# Fitting a helical minibinder to a putative pre-16S rRNA nuclease

Our target was a putative pre-16S rRNA nuclease from Pseudomonadota: MSLDQALSVPASQQSFLAFDFGLKRTGVAVGNRMLRQATPQATVVAEGDARFAHIEKRIKEWAPDALVVGVPFHPDGASHENTLRAQKFARQLRGRFGLNVYEVDERYSTTEAISAGAKDADAASACIILEQFLRSLP

Our starting point was this minibinder of 73 residues: PSEEEREELISLIIQSMEKLPRIYRMIARDVREESPGGSEEEIEEEATREFLRSPAIHMTIITMILLIRALLQ

This is the structural model for those sequences.
Amino acid sequence: MSLDQALSVPASQQSFLAFDFGLKRTGVAVGNRMLRQATPQATVVAEGDARFAHIEKRIKEWAPDALVVGVPFHPDGASHENTLRAQKFARQLRGRFGLNVYEVDERYSTTEAISAGAKDADAASACIILEQFLRSLP
Amino acid sequence: PSEEEREELISLIIQSMEKLPRIYRMIARDVREESPGGSEEEIEEEATREFLRSPAIHMTIITMILLIRALLQ
């Protein structure tokens, strides 16, 4: 996340849900700005509109101040199909839930979550995304 | 912290406190919708249970504690 984007995150936004978007599985993490740490949450296993029903339940459960979405890019910064899908997902979250949604460039996150274990890989990836976002805030 | 930083921390604490009744109202609305025919007393009892168990409340309380700690340093 750029310095300008980080400066645009109001201090009043303290709690966040983050998503590692996938077509069938969406990793979820929750975190707090004061702690700068993320906790994994159960992965959403759903597609299409059903996915958003599950996300709405998580939003009600945690009452986050804003949302975070990881956006993958090619190493040189070029977009690929998963880039466009993640960006569309972020727009859908903004439209459906009326919360601020911040996009995190996944090129600056580690890939250790992918090798940690299949059961928690999606949630672990969401945690990495959210901790990158939290560390970039003032 | 500076005087300006103290004022900001106080404002953030107040905003966090104000979030608590909003979370309760959201829970109570959902409980009422799920219990069409329930008495107001039954709705309030269930909403109170859900409120006290709510992860959103726990996160809000943690945020307030950390802000208060920062204010008092």

The site combined the end of a target helix (Lys60, Glu61 and Trp62) with strand residues such as Ser15 and Asn32, and loops bearing Ala11, Ser12, Gln14, Met34, Leu35, Ala63 and Asp65. The binder met this surface with its first and third helices.

All the complexes here were computer models, and every binding outcome was a prediction drawn from them, with nothing measured. Each variant was built on, and compared with, the best design up to that point, which I'll call the current lead.

## The polar contacts

We began with A28V/D30M, in the binder's first helix. Ala28 had no lasting contact with the target, while Asp30 formed a salt bridge with target Lys60. Predicted binding was essentially unchanged. Val28 stayed clear of the target, and Met30 lay against Lys60. Lysine has a long hydrocarbon stem beneath its charge, so packing there may have made up for the missing ion pair.

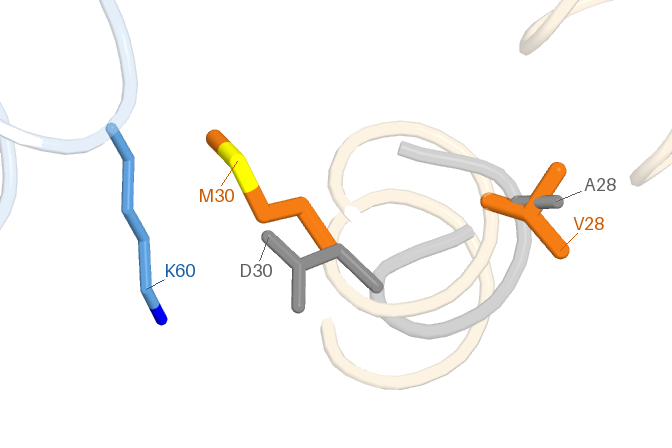
D30M and A28V are shown with target Lys60, with old side chains in gray, new ones in orange and the target in blue. Each close-up shows one of several predicted models, with close polar atoms joined by dashes; a bond that most other predictions lack is treated as absent in the text.

Next came K19H/L66R. Binder Lys19 had hydrogen-bonded to target Ser15 and the backbone of Ala63, rested against Ala63 and paired with Asp65. Binder Leu66 had nestled against target Met34 and Leu35. The variant was predicted to impair binding severely, and it could not be placed reliably on the target. Histidine, shorter and mostly neutral, probably could not do the lysine's work, and arginine brought charge to a greasy patch. Either could have been responsible.

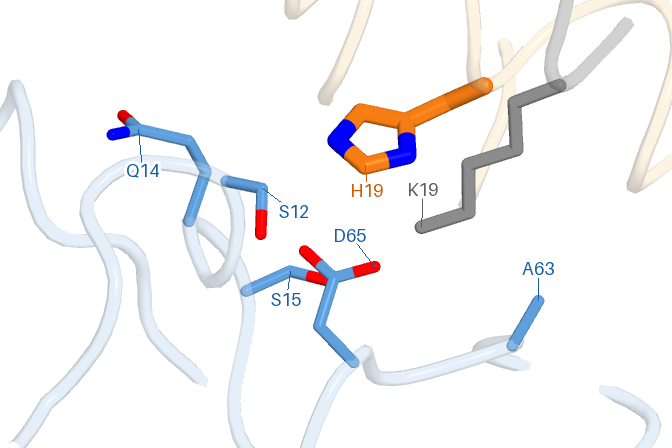
K19H is shown with target Ser12, Gln14, Ser15, Ala63 and Asp65.

Q15R/T63Y replaced binder Gln15, which grazed target Ser12, and binder Thr63, which sat against target Gln14 and hydrogen-bonded to Asn32. The result was a large predicted loss. With no trustworthy model of the complex, I can only suggest that tyrosine was too bulky for the threonine's place and could not reproduce its hydrogen bond. The arginine may also have contributed.

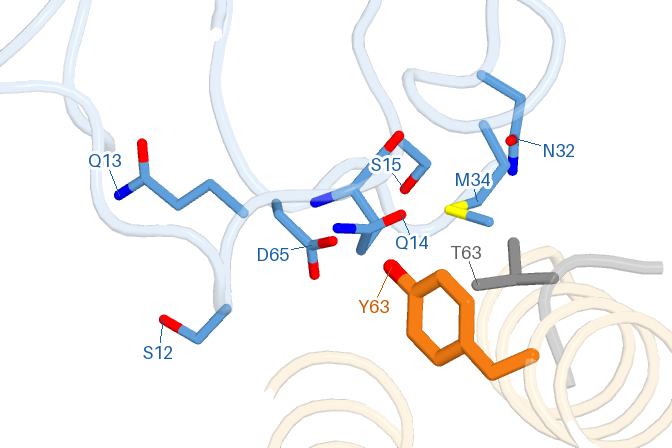
T63Y is laid onto the earlier design's pose, near target Gln14, Ser15, Asn32 and Met34.

D30M/E34D again changed the binder's salt-bridge partner for target Lys60, this time along with binder Glu34, which had no regular partner on the target. This pair was expected to reduce affinity. Met30 leaned on Lys60 as before, but binder Lys19 lost its contacts with target Ser15 and Ala63. Since D30M had been tolerated earlier, suspicion fell on E34D, perhaps because aspartate suits a helix less well than glutamate, though it was never tried alone.

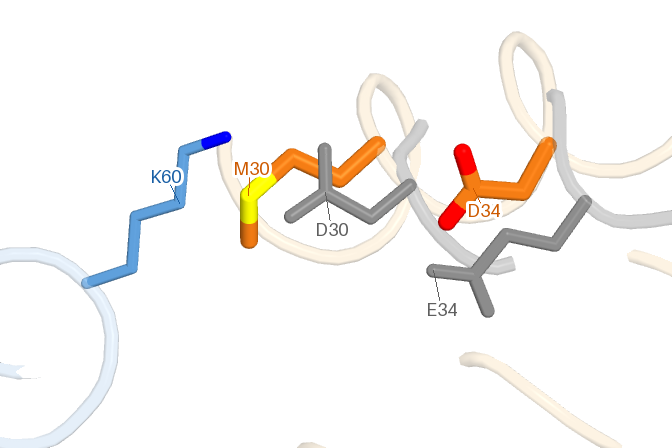
D30M and E34D are shown with target Lys60.

## The face of the third helix

M26E/P55W/T63S/L67W spanned the interface. Binder Met26 had touched target Lys60, and in the third helix, Pro55 had rested on target Glu61 and Trp62, Thr63 had engaged target Gln14 and Asn32, and Leu67 had met target Met34. Together the substitutions were expected to hurt badly, and no dependable binding arrangement emerged. Two tryptophans may have overcrowded the helix face, while glutamate and serine offered less nonpolar surface, but these effects could not be separated.

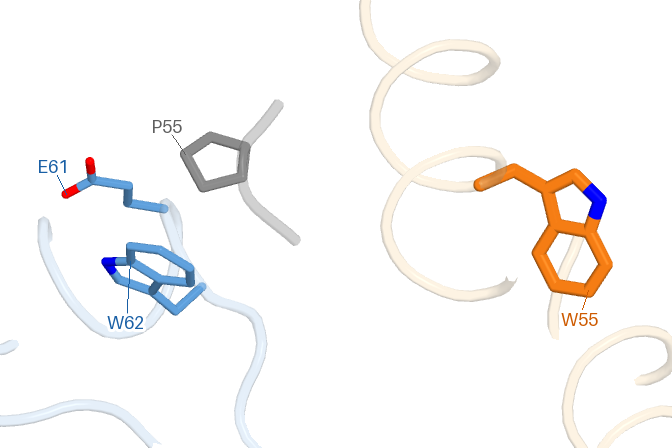
P55W is overlaid on the earlier design's pose, beside target Glu61 and Trp62.

In Y24F/G38A/F51Y/L67F, only the last of the four replaced residues, Leu67, had consistently touched the target, at Met34. This variant was predicted to improve binding and became the current lead. Phe67 kept the contact with Met34 and also reached target Gln14, while the other three positions stayed off the interface. A broader ring covering more of the target was a plausible explanation, although the accompanying substitutions may have helped through the binder's fold.

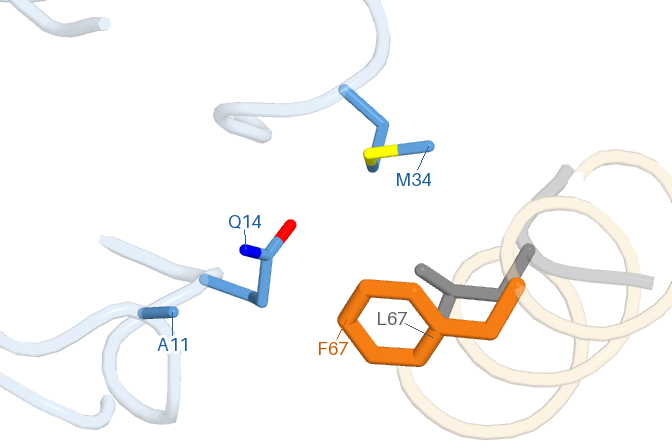
L67F is shown with target Ala11, Gln14 and Met34.

On that background came M59R/L66Y. In the current lead, binder Met59 lay against target Ser15 and Trp62, and binder Leu66 against target Met34 and Leu35. A steep predicted loss followed, and the binder's position became uncertain. Arginine would probably have pushed a charge into a closely packed spot, and tyrosine may have been too large or too polar to stand in for leucine.

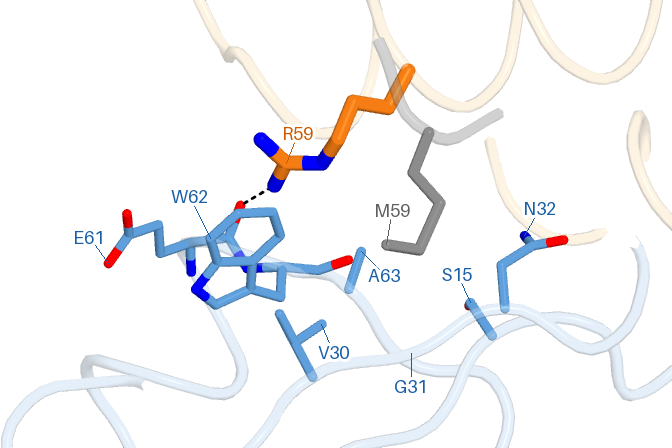
M59R is shown among target residues including Ser15, Asn32 and Trp62.

Q15R/M59Q altered the same methionine, together with binder Gln15 at the edge of target Ser12. It was predicted to impair binding, though less drastically. Arg15 made fuller contact with Ser12, whereas Gln59 only brushed target Ser15, Val30, Gly31, Asn32 and Trp62. Glutamine is close to methionine in size, so the likely cost was exchanging a nonpolar side chain for an amide beside the tryptophan ring.

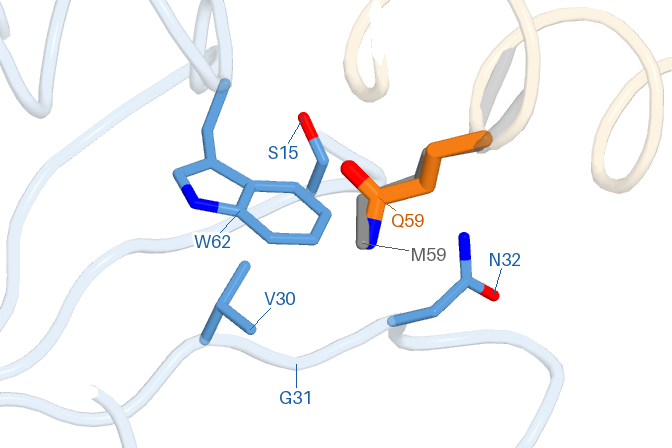
M59Q is shown with target Ser15, Val30, Gly31, Asn32 and Trp62.

## In and around the two contact helices

I57L/M64I changed two residues of the binder's third helix, neither in steady contact with the target. It brought a predicted gain and was carried forward as the current lead. The new side chains did not engage the target either, and binder Lys19 even lost its contacts with target Ser15 and Ala63, keeping its salt bridge. The contacts did not explain this result. Better packing within the binder was one possibility.

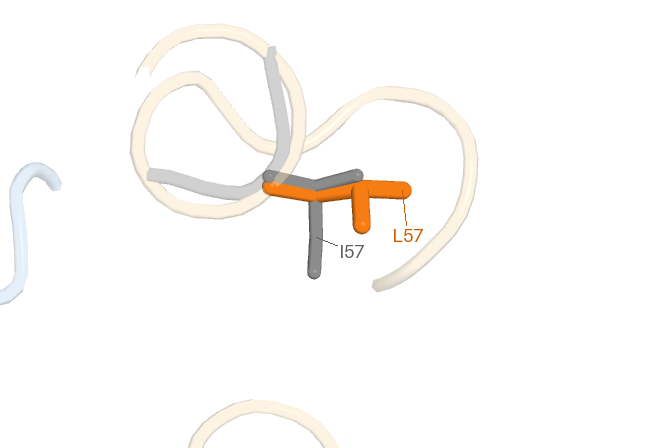
I57L is shown with no target residue near enough to draw.

Then came L12D/Q15D/D30Y/F67Y. Binder Leu12 had covered target Ala11 and Ser12, with Gln15 skimming that serine. Binder Asp30 had paired with target Lys60, and Phe67 had spanned target Gln14 and Met34. The combination was expected to reduce affinity sharply, and it gave no credible bound structure. Two nearby carboxylates would be costly to strip of water, and the tyrosines removed an ion pair and added a hydroxyl near Met34. Any of these could have mattered.

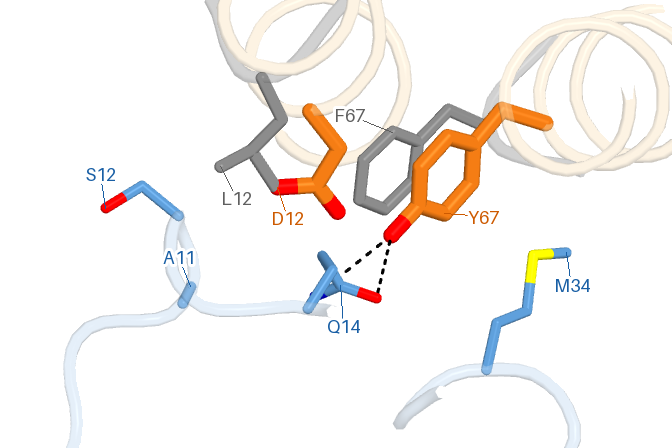
F67Y and L12D are shown with target Ala11, Ser12, Gln14 and Met34.

P21G/I62L replaced a proline in the binder's first helix and an isoleucine in its third, both without persistent target contacts. The pair was expected to enhance affinity, and it became the current lead. Leu62 just reached target Leu35, and binder Lys19 regained its contacts with target Ser15 and Ala63. Removing the proline may have let the first helix settle, and leucine generally suits helices better than isoleucine, but the credit could not be divided.

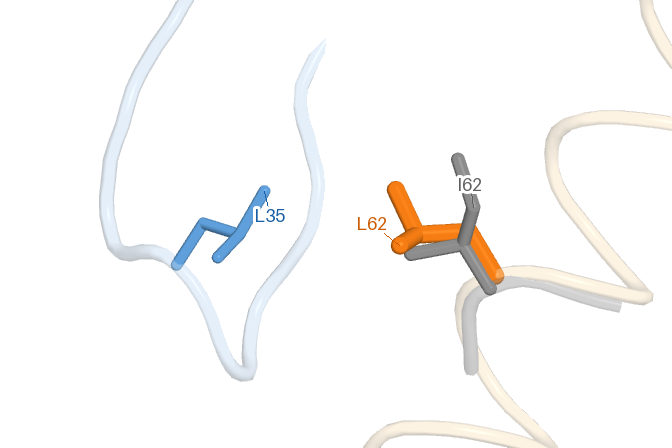
I62L is shown beside target Leu35.

## The rim and the outer surface

S35M/A70K changed a binder loop residue and a position near the end of the third helix, neither of which had held on to the target. Predicted binding stayed about level, so the current lead was retained. Lys70 made only a glancing contact with target Met34, apparently too little to matter, and binder Met35 found no partner on the target.

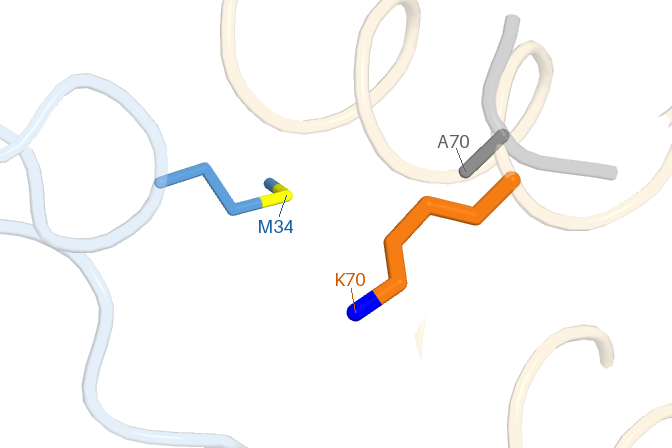
A70K is shown next to target Met34.

D30M/I43V revisited the binder aspartate paired with target Lys60 and also changed Ile43, away from the interface in the second helix. There was no appreciable predicted change. Met30 rested against Lys60, which binder Met26 now touched as well, and Val43 remained out of contact. Once more, nonpolar packing seemed able to replace this salt bridge without bettering it.

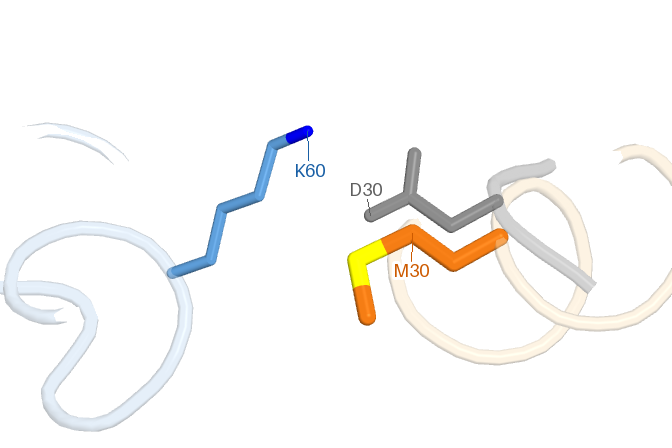
D30M is shown with target Lys60.

R6K/E7A altered two charged residues early in the binder's first helix, both outside the interface. These substitutions were expected neither to help nor to hurt. The new residues also stayed away from the target, which was probably why losing a negative charge made so little difference.

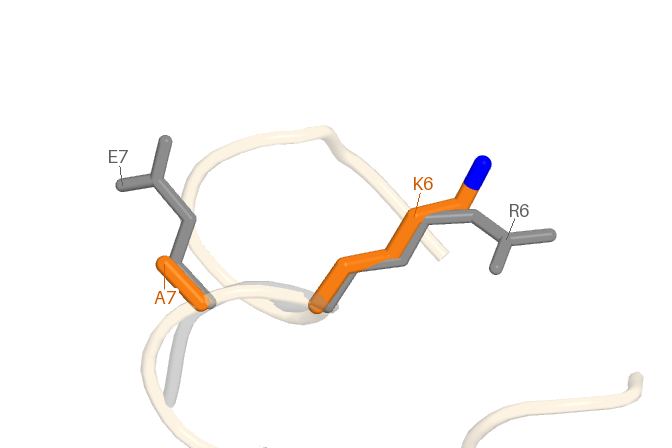
R6K and E7A are shown with no target residue within drawing range.

S35M/E50R combined the earlier loop substitution with a charge reversal in the binder's second helix. Neither original residue had a stable target contact. The prediction was much the same as for the current lead. Neither replacement engaged the target, suggesting that these positions could accept quite different chemistry.

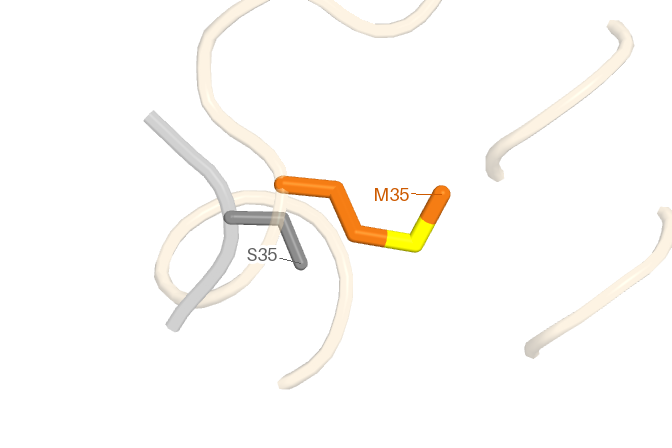
S35M is shown without target residues, as none lay close enough.

## Across the binding face

L12R/D30N/M59Q/F67I changed binder Leu12, which lay on target Ala11 and Ser12, and binder Asp30, the partner of target Lys60. It also replaced Met59, then against target Asn32 and Trp62, and Phe67, against target Gln14 and Met34. The predicted loss was large.

Arg12 still touched target Ala11 but sat near the like charge of target Arg33, and Asn30 scarcely reached Lys60. Gln59 hydrogen-bonded to target Ser15 and stayed against Trp62, while Ile67 kept only Met34. Elsewhere, binder Gln15 and Met26 gained packing against target Ser12 and Lys60, respectively, and binder Ile23 left target Ala63. Repulsion, the missing salt bridge and reduced nonpolar coverage probably outweighed the new contacts.

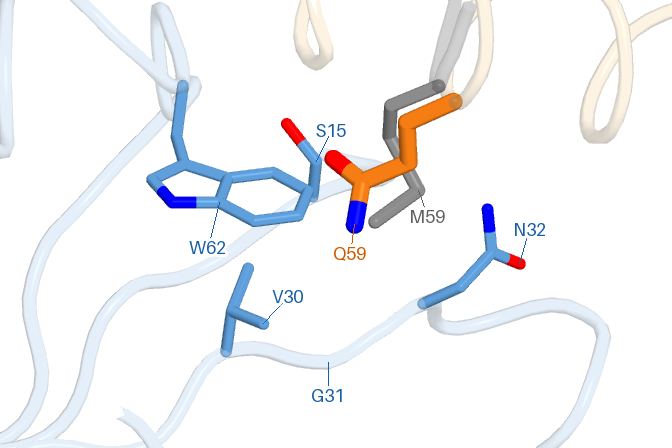
M59Q is shown amid target Ser15, Val30, Gly31, Asn32 and Trp62.

## The interface as a whole

The best design overall combined Y24F/G38A/F51Y/L67F, I57L/M64I and P21G/I62L, and was predicted to improve binding greatly over the start. Its sequence was: PSEEEREELISLIIQSMEKLGRIFRMIARDVREESPGASEEEIEEEATREYLRSPALHMTILTIILFIRALLQ

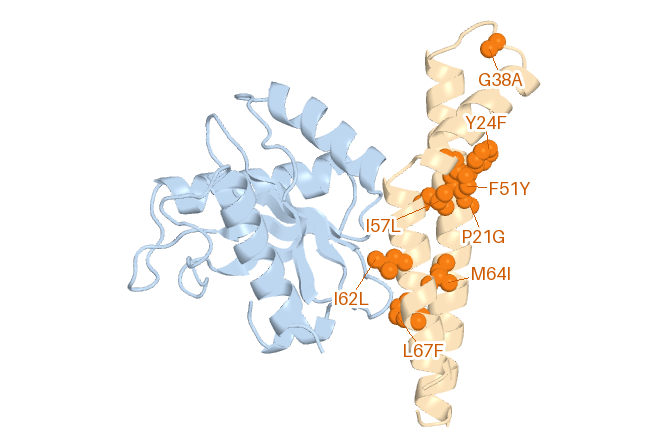
The whole final complex is shown with the target in pale blue, the binder in pale orange and the side chains that differ from the start as orange spheres.

So what did this target want from a binder? The predictions favored a largely nonpolar third helix. Binder Pro55 and Ala56 fitted against target Trp62, with a backbone hydrogen bond from Ala56 to target Glu61. Flexible Met59 covered target Asn32 and Trp62, and compact Thr63 hydrogen-bonded to Asn32. Aliphatic Leu66 met target Met34 and Leu35, while aromatic Phe67 bridged target Gln14 and Met34.

On the binder's first helix, the favored designs kept hydrophobic Leu12 and Ile23 against the target's loops, and a long, positive Lys19 facing target Asp65. Position 30 could apparently meet target Lys60 with either aspartate or methionine.

The predictions argued against charge at binder positions 12, 59 and 66, an amide at 59, and large rings at 55 and 63, though each was tested only alongside other substitutions. And of the substitutions carried forward, only L67F made firm contact with the target, which suggested that the residues supporting the binding face deserved attention too.